# Substitutions in a minibinder against an ImmA/IrrE family metallo-endopeptidase

The surface this binder covers is a mix of helices and loops, with aromatic side chains set among lysines and arginines. It belongs to an ImmA/IrrE family metallo-endopeptidase from *Ligilactobacillus aviarius*. All structures and changes in binding described here are predictions, not measurements.

Target sequence: MKYKYIDLYDPDFLNNFTNEQQQGLEKLDLDIPSDFKINVEKIIQSFDINLTKEDLPNEESGCYENNCIHINSKELPQRQKFTAAHELGHAILNSNQNQTFNRFINKENYLKIEDKINERSINEFAANLLMPQKLVDLAVNENKSFMGKELVNKISGEMCLSKSFVNYRLYNLNYVESLYYK

Starting binder: MSRFSPEDLLYYLMVFGADRSSAEIYMREASKVLSKEEKRAHIDILKQMMGDEYPEFIKELERKYAN

The binder's first helix supplies much of the starting interface, from Tyr11 to Phe16. Its second helix lies along the target's Lys107, Glu108 and Leu111, and its third reaches the target's Tyr180. Substitutions always refer to the binder, and each design is built on and compared with the best design so far.

## Design 1: F4A/Y12E

What follows when F4A/Y12E removes two aromatic rings?

Result: The pair is predicted to destabilize the complex and is dropped. Binder Phe4 only grazed target Leu111, but Tyr12 lay against target Lys107, Tyr110 and Leu111 and hydrogen-bonded to the Lys107 backbone. No reliable binding arrangement emerges, plausibly because glutamate cannot replace that broad ring.

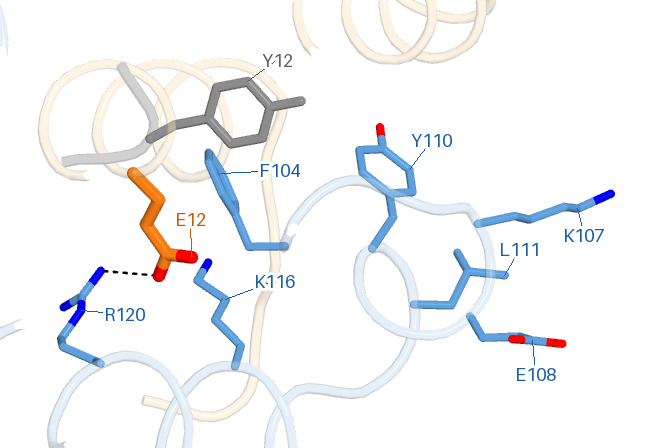
Y12E near target Lys107, Tyr110 and Leu111, with the old side chain gray, the new one orange and target residues blue. The close-ups each come from a single predicted structure, whose polar contacts are dashed; some don't hold up in repeat predictions, and the text doesn't count them.

## Design 2: Y12F/G17D/I25V

How does the complex respond to Y12F/G17D/I25V?

Result: These substitutions are predicted to stabilize it and are carried forward. Binder Phe12 keeps the ring contacts without the hydrogen bond, and Val25, like isoleucine, rests on target Lys107 and Glu108. Gly17 brushed target Arg79, whereas Asp17 lightly touches Ser162 and Ser164. These contacts do not clearly explain the gain.

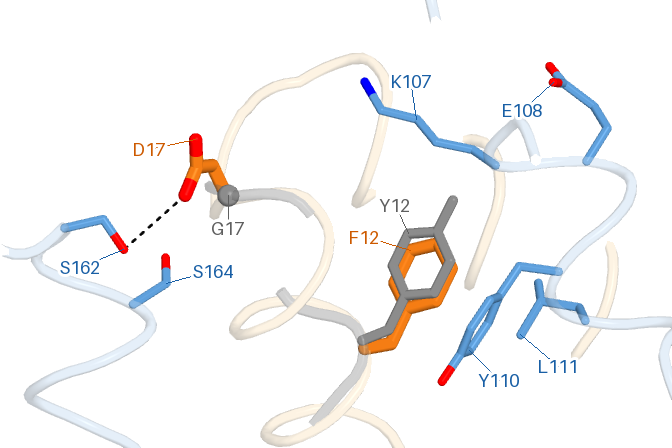
Y12F/G17D with target Lys107, Tyr110, Leu111, Ser162 and Ser164.

## Design 3: F12Y/E29A

What does F12Y/E29A do?

Result: It is predicted to stabilize the complex and becomes the best design so far. Binder Tyr12 touches the same residues as phenylalanine, without regaining its hydrogen bond. Ala29 has only slight contact with target Leu111, where glutamate had rested. Removing a charge beside leucine may help, but neither substitution is tested alone.

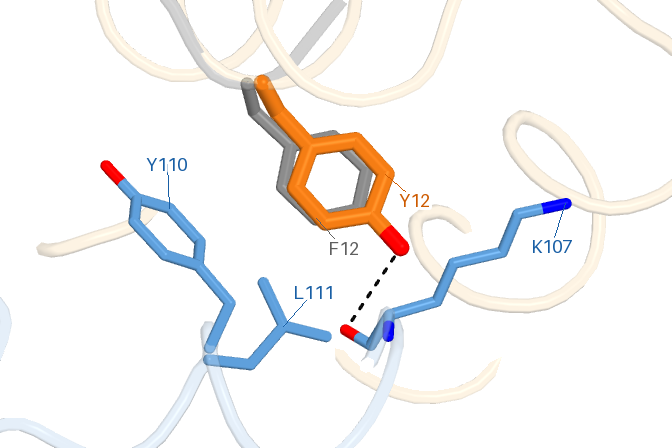
F12Y beside target Lys107, Tyr110 and Leu111.

## Design 4: F16Y/S21N/I45T

What happens with the more polar side chains of F16Y/S21N/I45T?

Result: They are predicted to destabilize the complex greatly and are discarded. Binder Phe16 nestled against target Ile105, Asn106, Lys107 and Tyr110, Ser21 hydrogen-bonded to Lys107, and Ile45 leaned on Tyr180. The variant cannot be placed with confidence, and added polarity at the two hydrophobic positions is one possible cause.

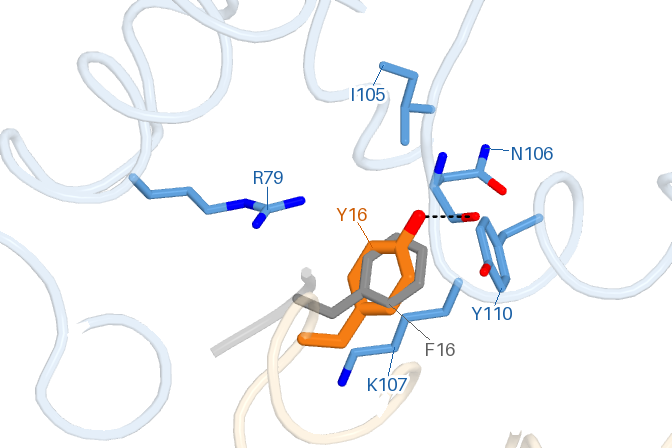
F16Y near target Ile105, Asn106, Lys107 and Tyr110.

## Design 5: R3I/Y11V/R28Y

How does R3I/Y11V/R28Y fare?

Result: This set is predicted to destabilize the complex strongly and is not kept. Binder Arg3 had no steady partner, but Tyr11 met target Tyr110, Arg120, Asn123 and Tyr168, hydrogen-bonding to Asn123. Valine lacks both its reach and its hydroxyl, and R28Y removes the charge that paired with target Glu108. The new contacts are uncertain.

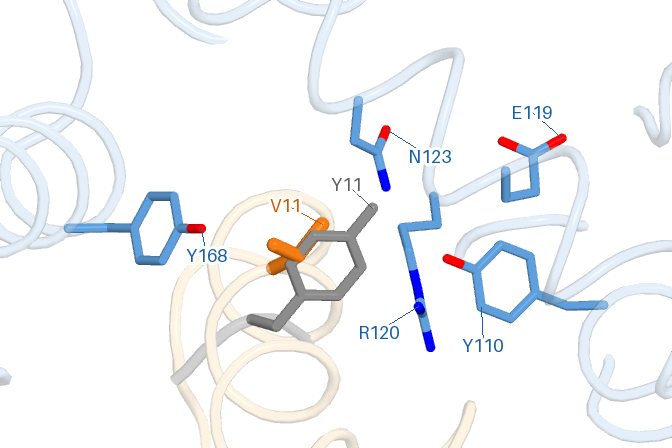
Y11V with target Tyr110, Arg120, Asn123 and Tyr168.

## Design 6: R3I/E7V/F16D

What is the effect of R3I/E7V/F16D?

Result: It is predicted to destabilize the complex severely and is set aside, with no dependable structure. Binder Arg3 and Glu7 had little contact with the target. F16D is the likelier cause, since it puts a short, charged group where a ring sat against target Ile105 and Tyr110.

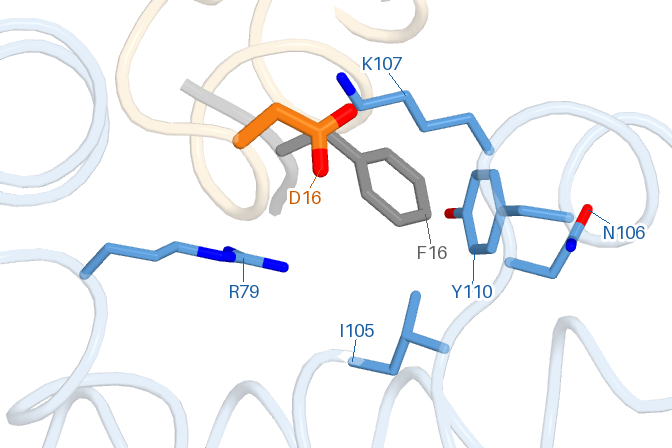
F16D laid onto the earlier design's pose, near target Ile105, Lys107 and Tyr110.

## Design 7: M14L/A18L/V25W

What comes of the nonpolar exchanges M14L/A18L/V25W?

Result: Together they are predicted to destabilize the complex greatly, so they are dropped. Binder Met14 fitted against target Phe165 and Tyr168, Ala18 skimmed Ser164, and Val25 sat on Lys107 and Glu108. Branching or extra bulk could crowd these sites, though the variant's position is too uncertain to tell.

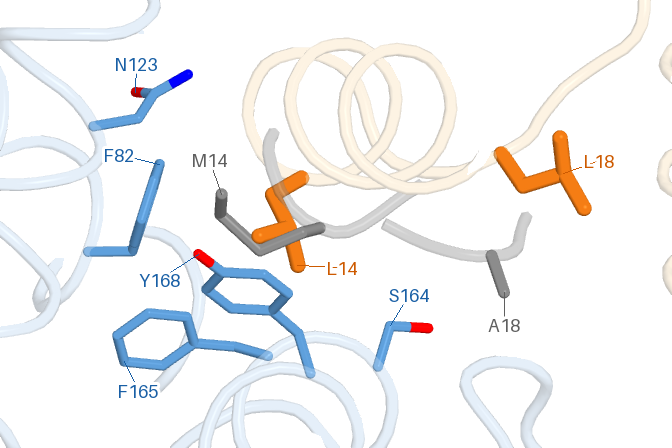
M14L/A18L near target Ser164, Phe165 and Tyr168.

## Design 8: Y11V/M14F/V25F

How does moving aromatic rings with Y11V/M14F/V25F affect binding?

Result: This is predicted to destabilize the complex sharply and is not adopted. No trustworthy fit is found. The binder loses the Tyr11 hydroxyl that bonded to target Asn123, while rigid rings replace flexible Met14 and compact Val25. Shape may matter more than hydrophobicity at those two positions.

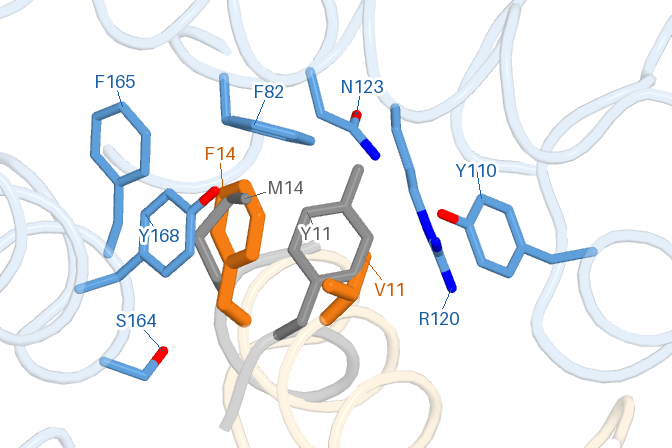
M14F/Y11V with target Asn123, Phe165 and Tyr168.

## Design 9: D8E/Y12I/S21D

What changes with D8E/Y12I/S21D?

Result: The trio is predicted to destabilize the complex greatly and is discarded. Binder Asp8 formed a salt bridge with target Lys116, and Ser21 bonded to Lys107. Acidic replacements could suit those lysines, but no credible arrangement shows them doing so. Isoleucine may be a poor stand-in for the flat Tyr12 ring.

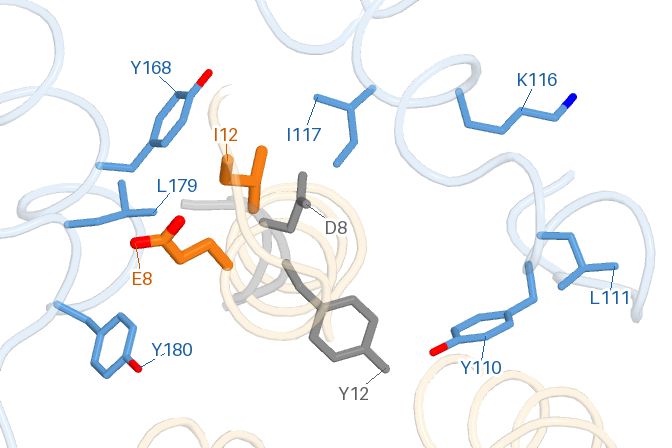
Y12I/D8E near target Tyr110, Leu111 and Lys116.

## Design 10: V15Q/F16Y

What happens when neighbors change together in V15Q/F16Y?

Result: They are predicted to destabilize the complex strongly and are left behind. Binder Val15 bonded to target Arg79 through its backbone, which glutamine could also do. The docking becomes uncertain, perhaps because a longer polar side chain or the hydroxyl added to Phe16 fits poorly.

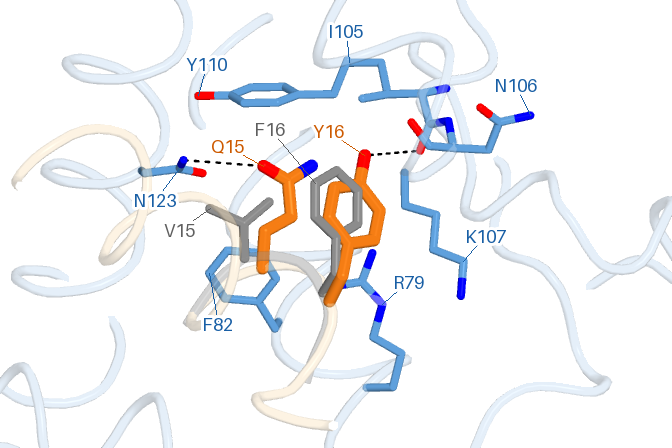
F16Y/V15Q with target Arg79, Phe82, Ile105 and Tyr110.

## Design 11: S22Q/Q48E

How does S22Q/Q48E compare?

Result: It is predicted to destabilize the complex greatly and is not retained. Binder Ser22 touched and hydrogen-bonded to target Lys107, while Gln48 lay against Tyr181. Glutamine may be too long for the first site, or glutamate's charge unwelcome at the second. Without a reliable structure, the cause stays open.

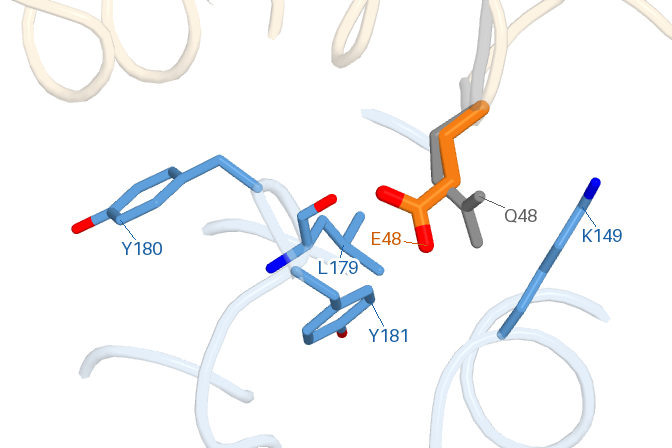
Q48E laid onto the earlier design's pose, near target Tyr180 and Tyr181.

## Design 12: S21A/V25A/M49F

What does S21A/V25A/M49F do to the complex?

Result: The combination is predicted to stabilize it greatly and becomes the best design so far. The binder shifts. Its Ala21 and Ala25 both meet target Phe104, replacing serine's bond to Lys107 and valine's contacts with Lys107 and Glu108. Binder Phe49 keeps methionine's contact with target Ser164 and adds Tyr181.

Elsewhere, binder Tyr11 and Tyr12 leave target Tyr110, Tyr12 trades Lys107 for Ile105, and Val15 and Phe16 gain Phe101. Small side chains may let the second helix settle against Phe104, though the three substitutions share the credit.

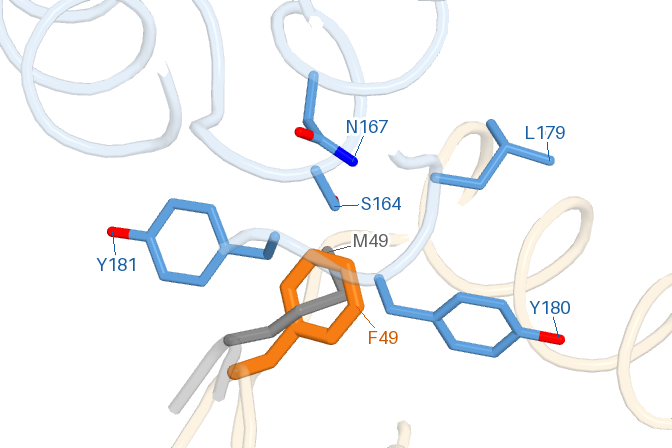
M49F beside target Ser164 and Tyr181.

## Design 13: Y11W/Y12W/F16W

What follows from the larger rings of Y11W/Y12W/F16W?

Result: They are predicted to destabilize the complex severely and are dropped. Binder Tyr11 lay against target Arg120 and Tyr168 and bonded to Asn123, Tyr12 touched Ile105, and Phe16 met Phe101 and Arg103. Tryptophan may be too bulky for one or more of these sites, and no convincing fit emerges.

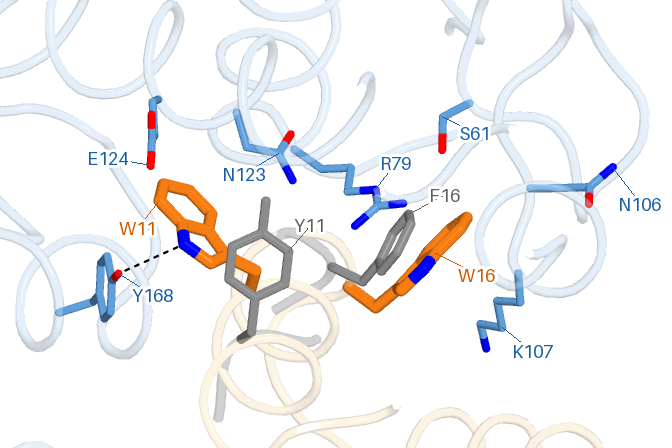
F16W/Y11W with target Arg79, Asn123 and Tyr168.

## Design 14: Y12Q/F16Y/Y26Q

How does the binder fare with Y12Q/F16Y/Y26Q?

Result: This set is predicted to destabilize the complex greatly and is not kept. Binder Tyr12 rested on target Ile105, which Tyr26 only brushed, and glutamine offers less nonpolar surface. F16Y again accompanies a loss, but never appears alone. The binder's placement is unresolved.

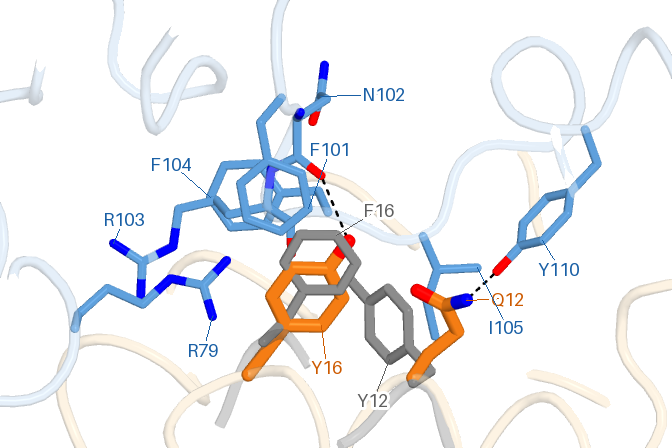
F16Y/Y12Q near target Phe101, Arg103 and Ile105.

## Design 15: L13G/F16M/D17K

What is the outcome of L13G/F16M/D17K?

Result: It is predicted to destabilize the complex strongly and is discarded, with the new contacts uncertain. In the best design so far, binder Asp17 forms a salt bridge with target Arg79 and a hydrogen bond with Ser162, so lysine could bring repulsion. Glycine may loosen the helix where Leu13's backbone bonds to target Ser164, and F16M removes the ring against Phe101.

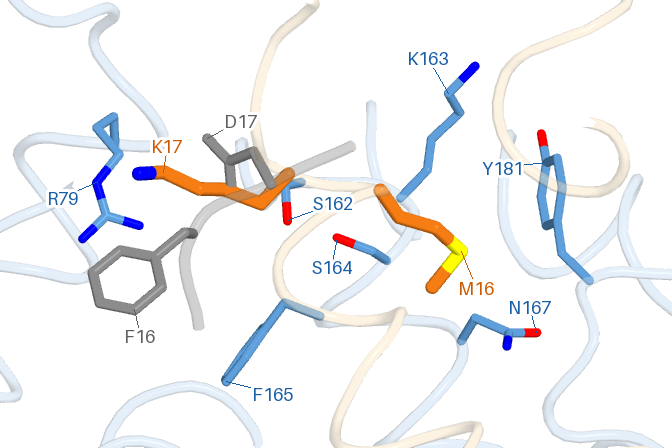
D17K/F16M laid onto the earlier design's pose, near target Arg79 and Ser162.

## Design 16: R3N/L10M/L13K

What effect does R3N/L10M/L13K have?

Result: These substitutions are predicted to destabilize the complex greatly and are not adopted. Binder Arg3 touched target Leu111, Leu10 lay against Leu179 and Tyr180, and Leu13 bonded to Ser164. That backbone bond needs no particular side chain, so leucine may instead support the binder's shape. No firm structure is available to check this.

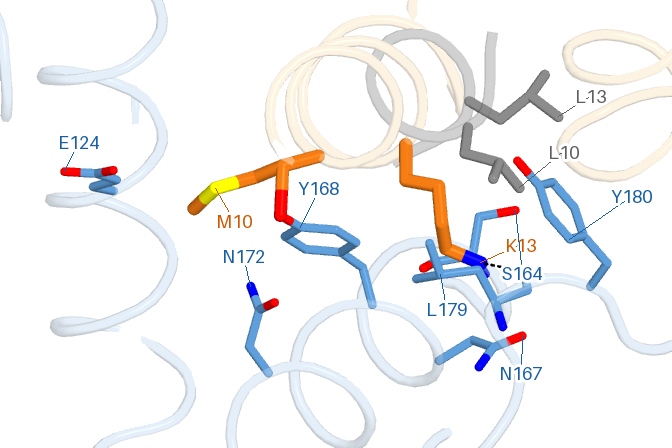
L13K/L10M with target Ser164, Leu179 and Tyr180.

## What this target wants from a binder

Design 12 is the best overall. It carries G17D/S21A/I25A/E29A/M49F relative to the start and is predicted to stabilize the complex greatly, with a confidently modelled interface.

Final binder: MSRFSPEDLLYYLMVFDADRASAEAYMRAASKVLSKEEKRAHIDILKQFMGDEYPEFIKELERKYAN

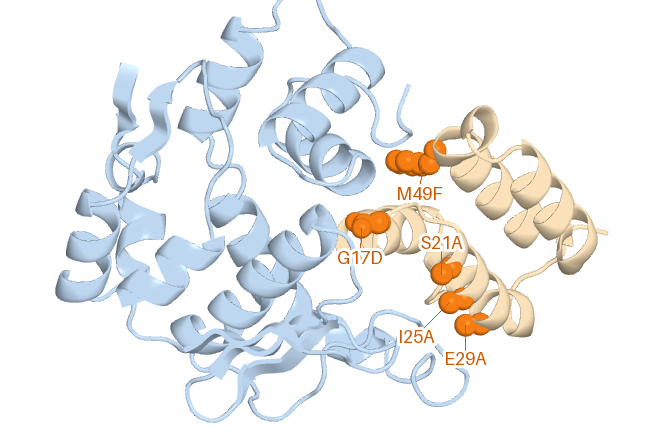
The whole final complex, with the target pale blue, the binder pale orange and side chains that differ from the start as orange spheres.

The predictions favor keeping the binder's first helix intact. Tyr11 offers a ring to target Arg120 and Tyr168 and a hydrogen bond to Asn123. Binder position 12 accepts tyrosine or phenylalanine, and Phe16 suits target Phe101 and Arg103. Binder Leu10, Met14 and Val15 cover nonpolar target surface, while the backbones of Leu13 and Val15 bond to target Ser164 and Arg79.

Beyond that helix, the predictions favor alanines at binder positions 21, 25 and 29 against target Phe104 and Ile105, with Ile45 and Phe49 against target Tyr180 and Tyr181. Acidic binder residues complement the target's positive charges: Asp8 pairs with Arg120, Asp17 with Arg79, Asp19 with Arg103 and Asp52 with Lys149.

The predictions argue against replacing binder Tyr11, Leu13, Met14 or Phe16, putting large rings at position 25, or reversing the charge at 17. Because every design combines substitutions, these preferences remain inferences.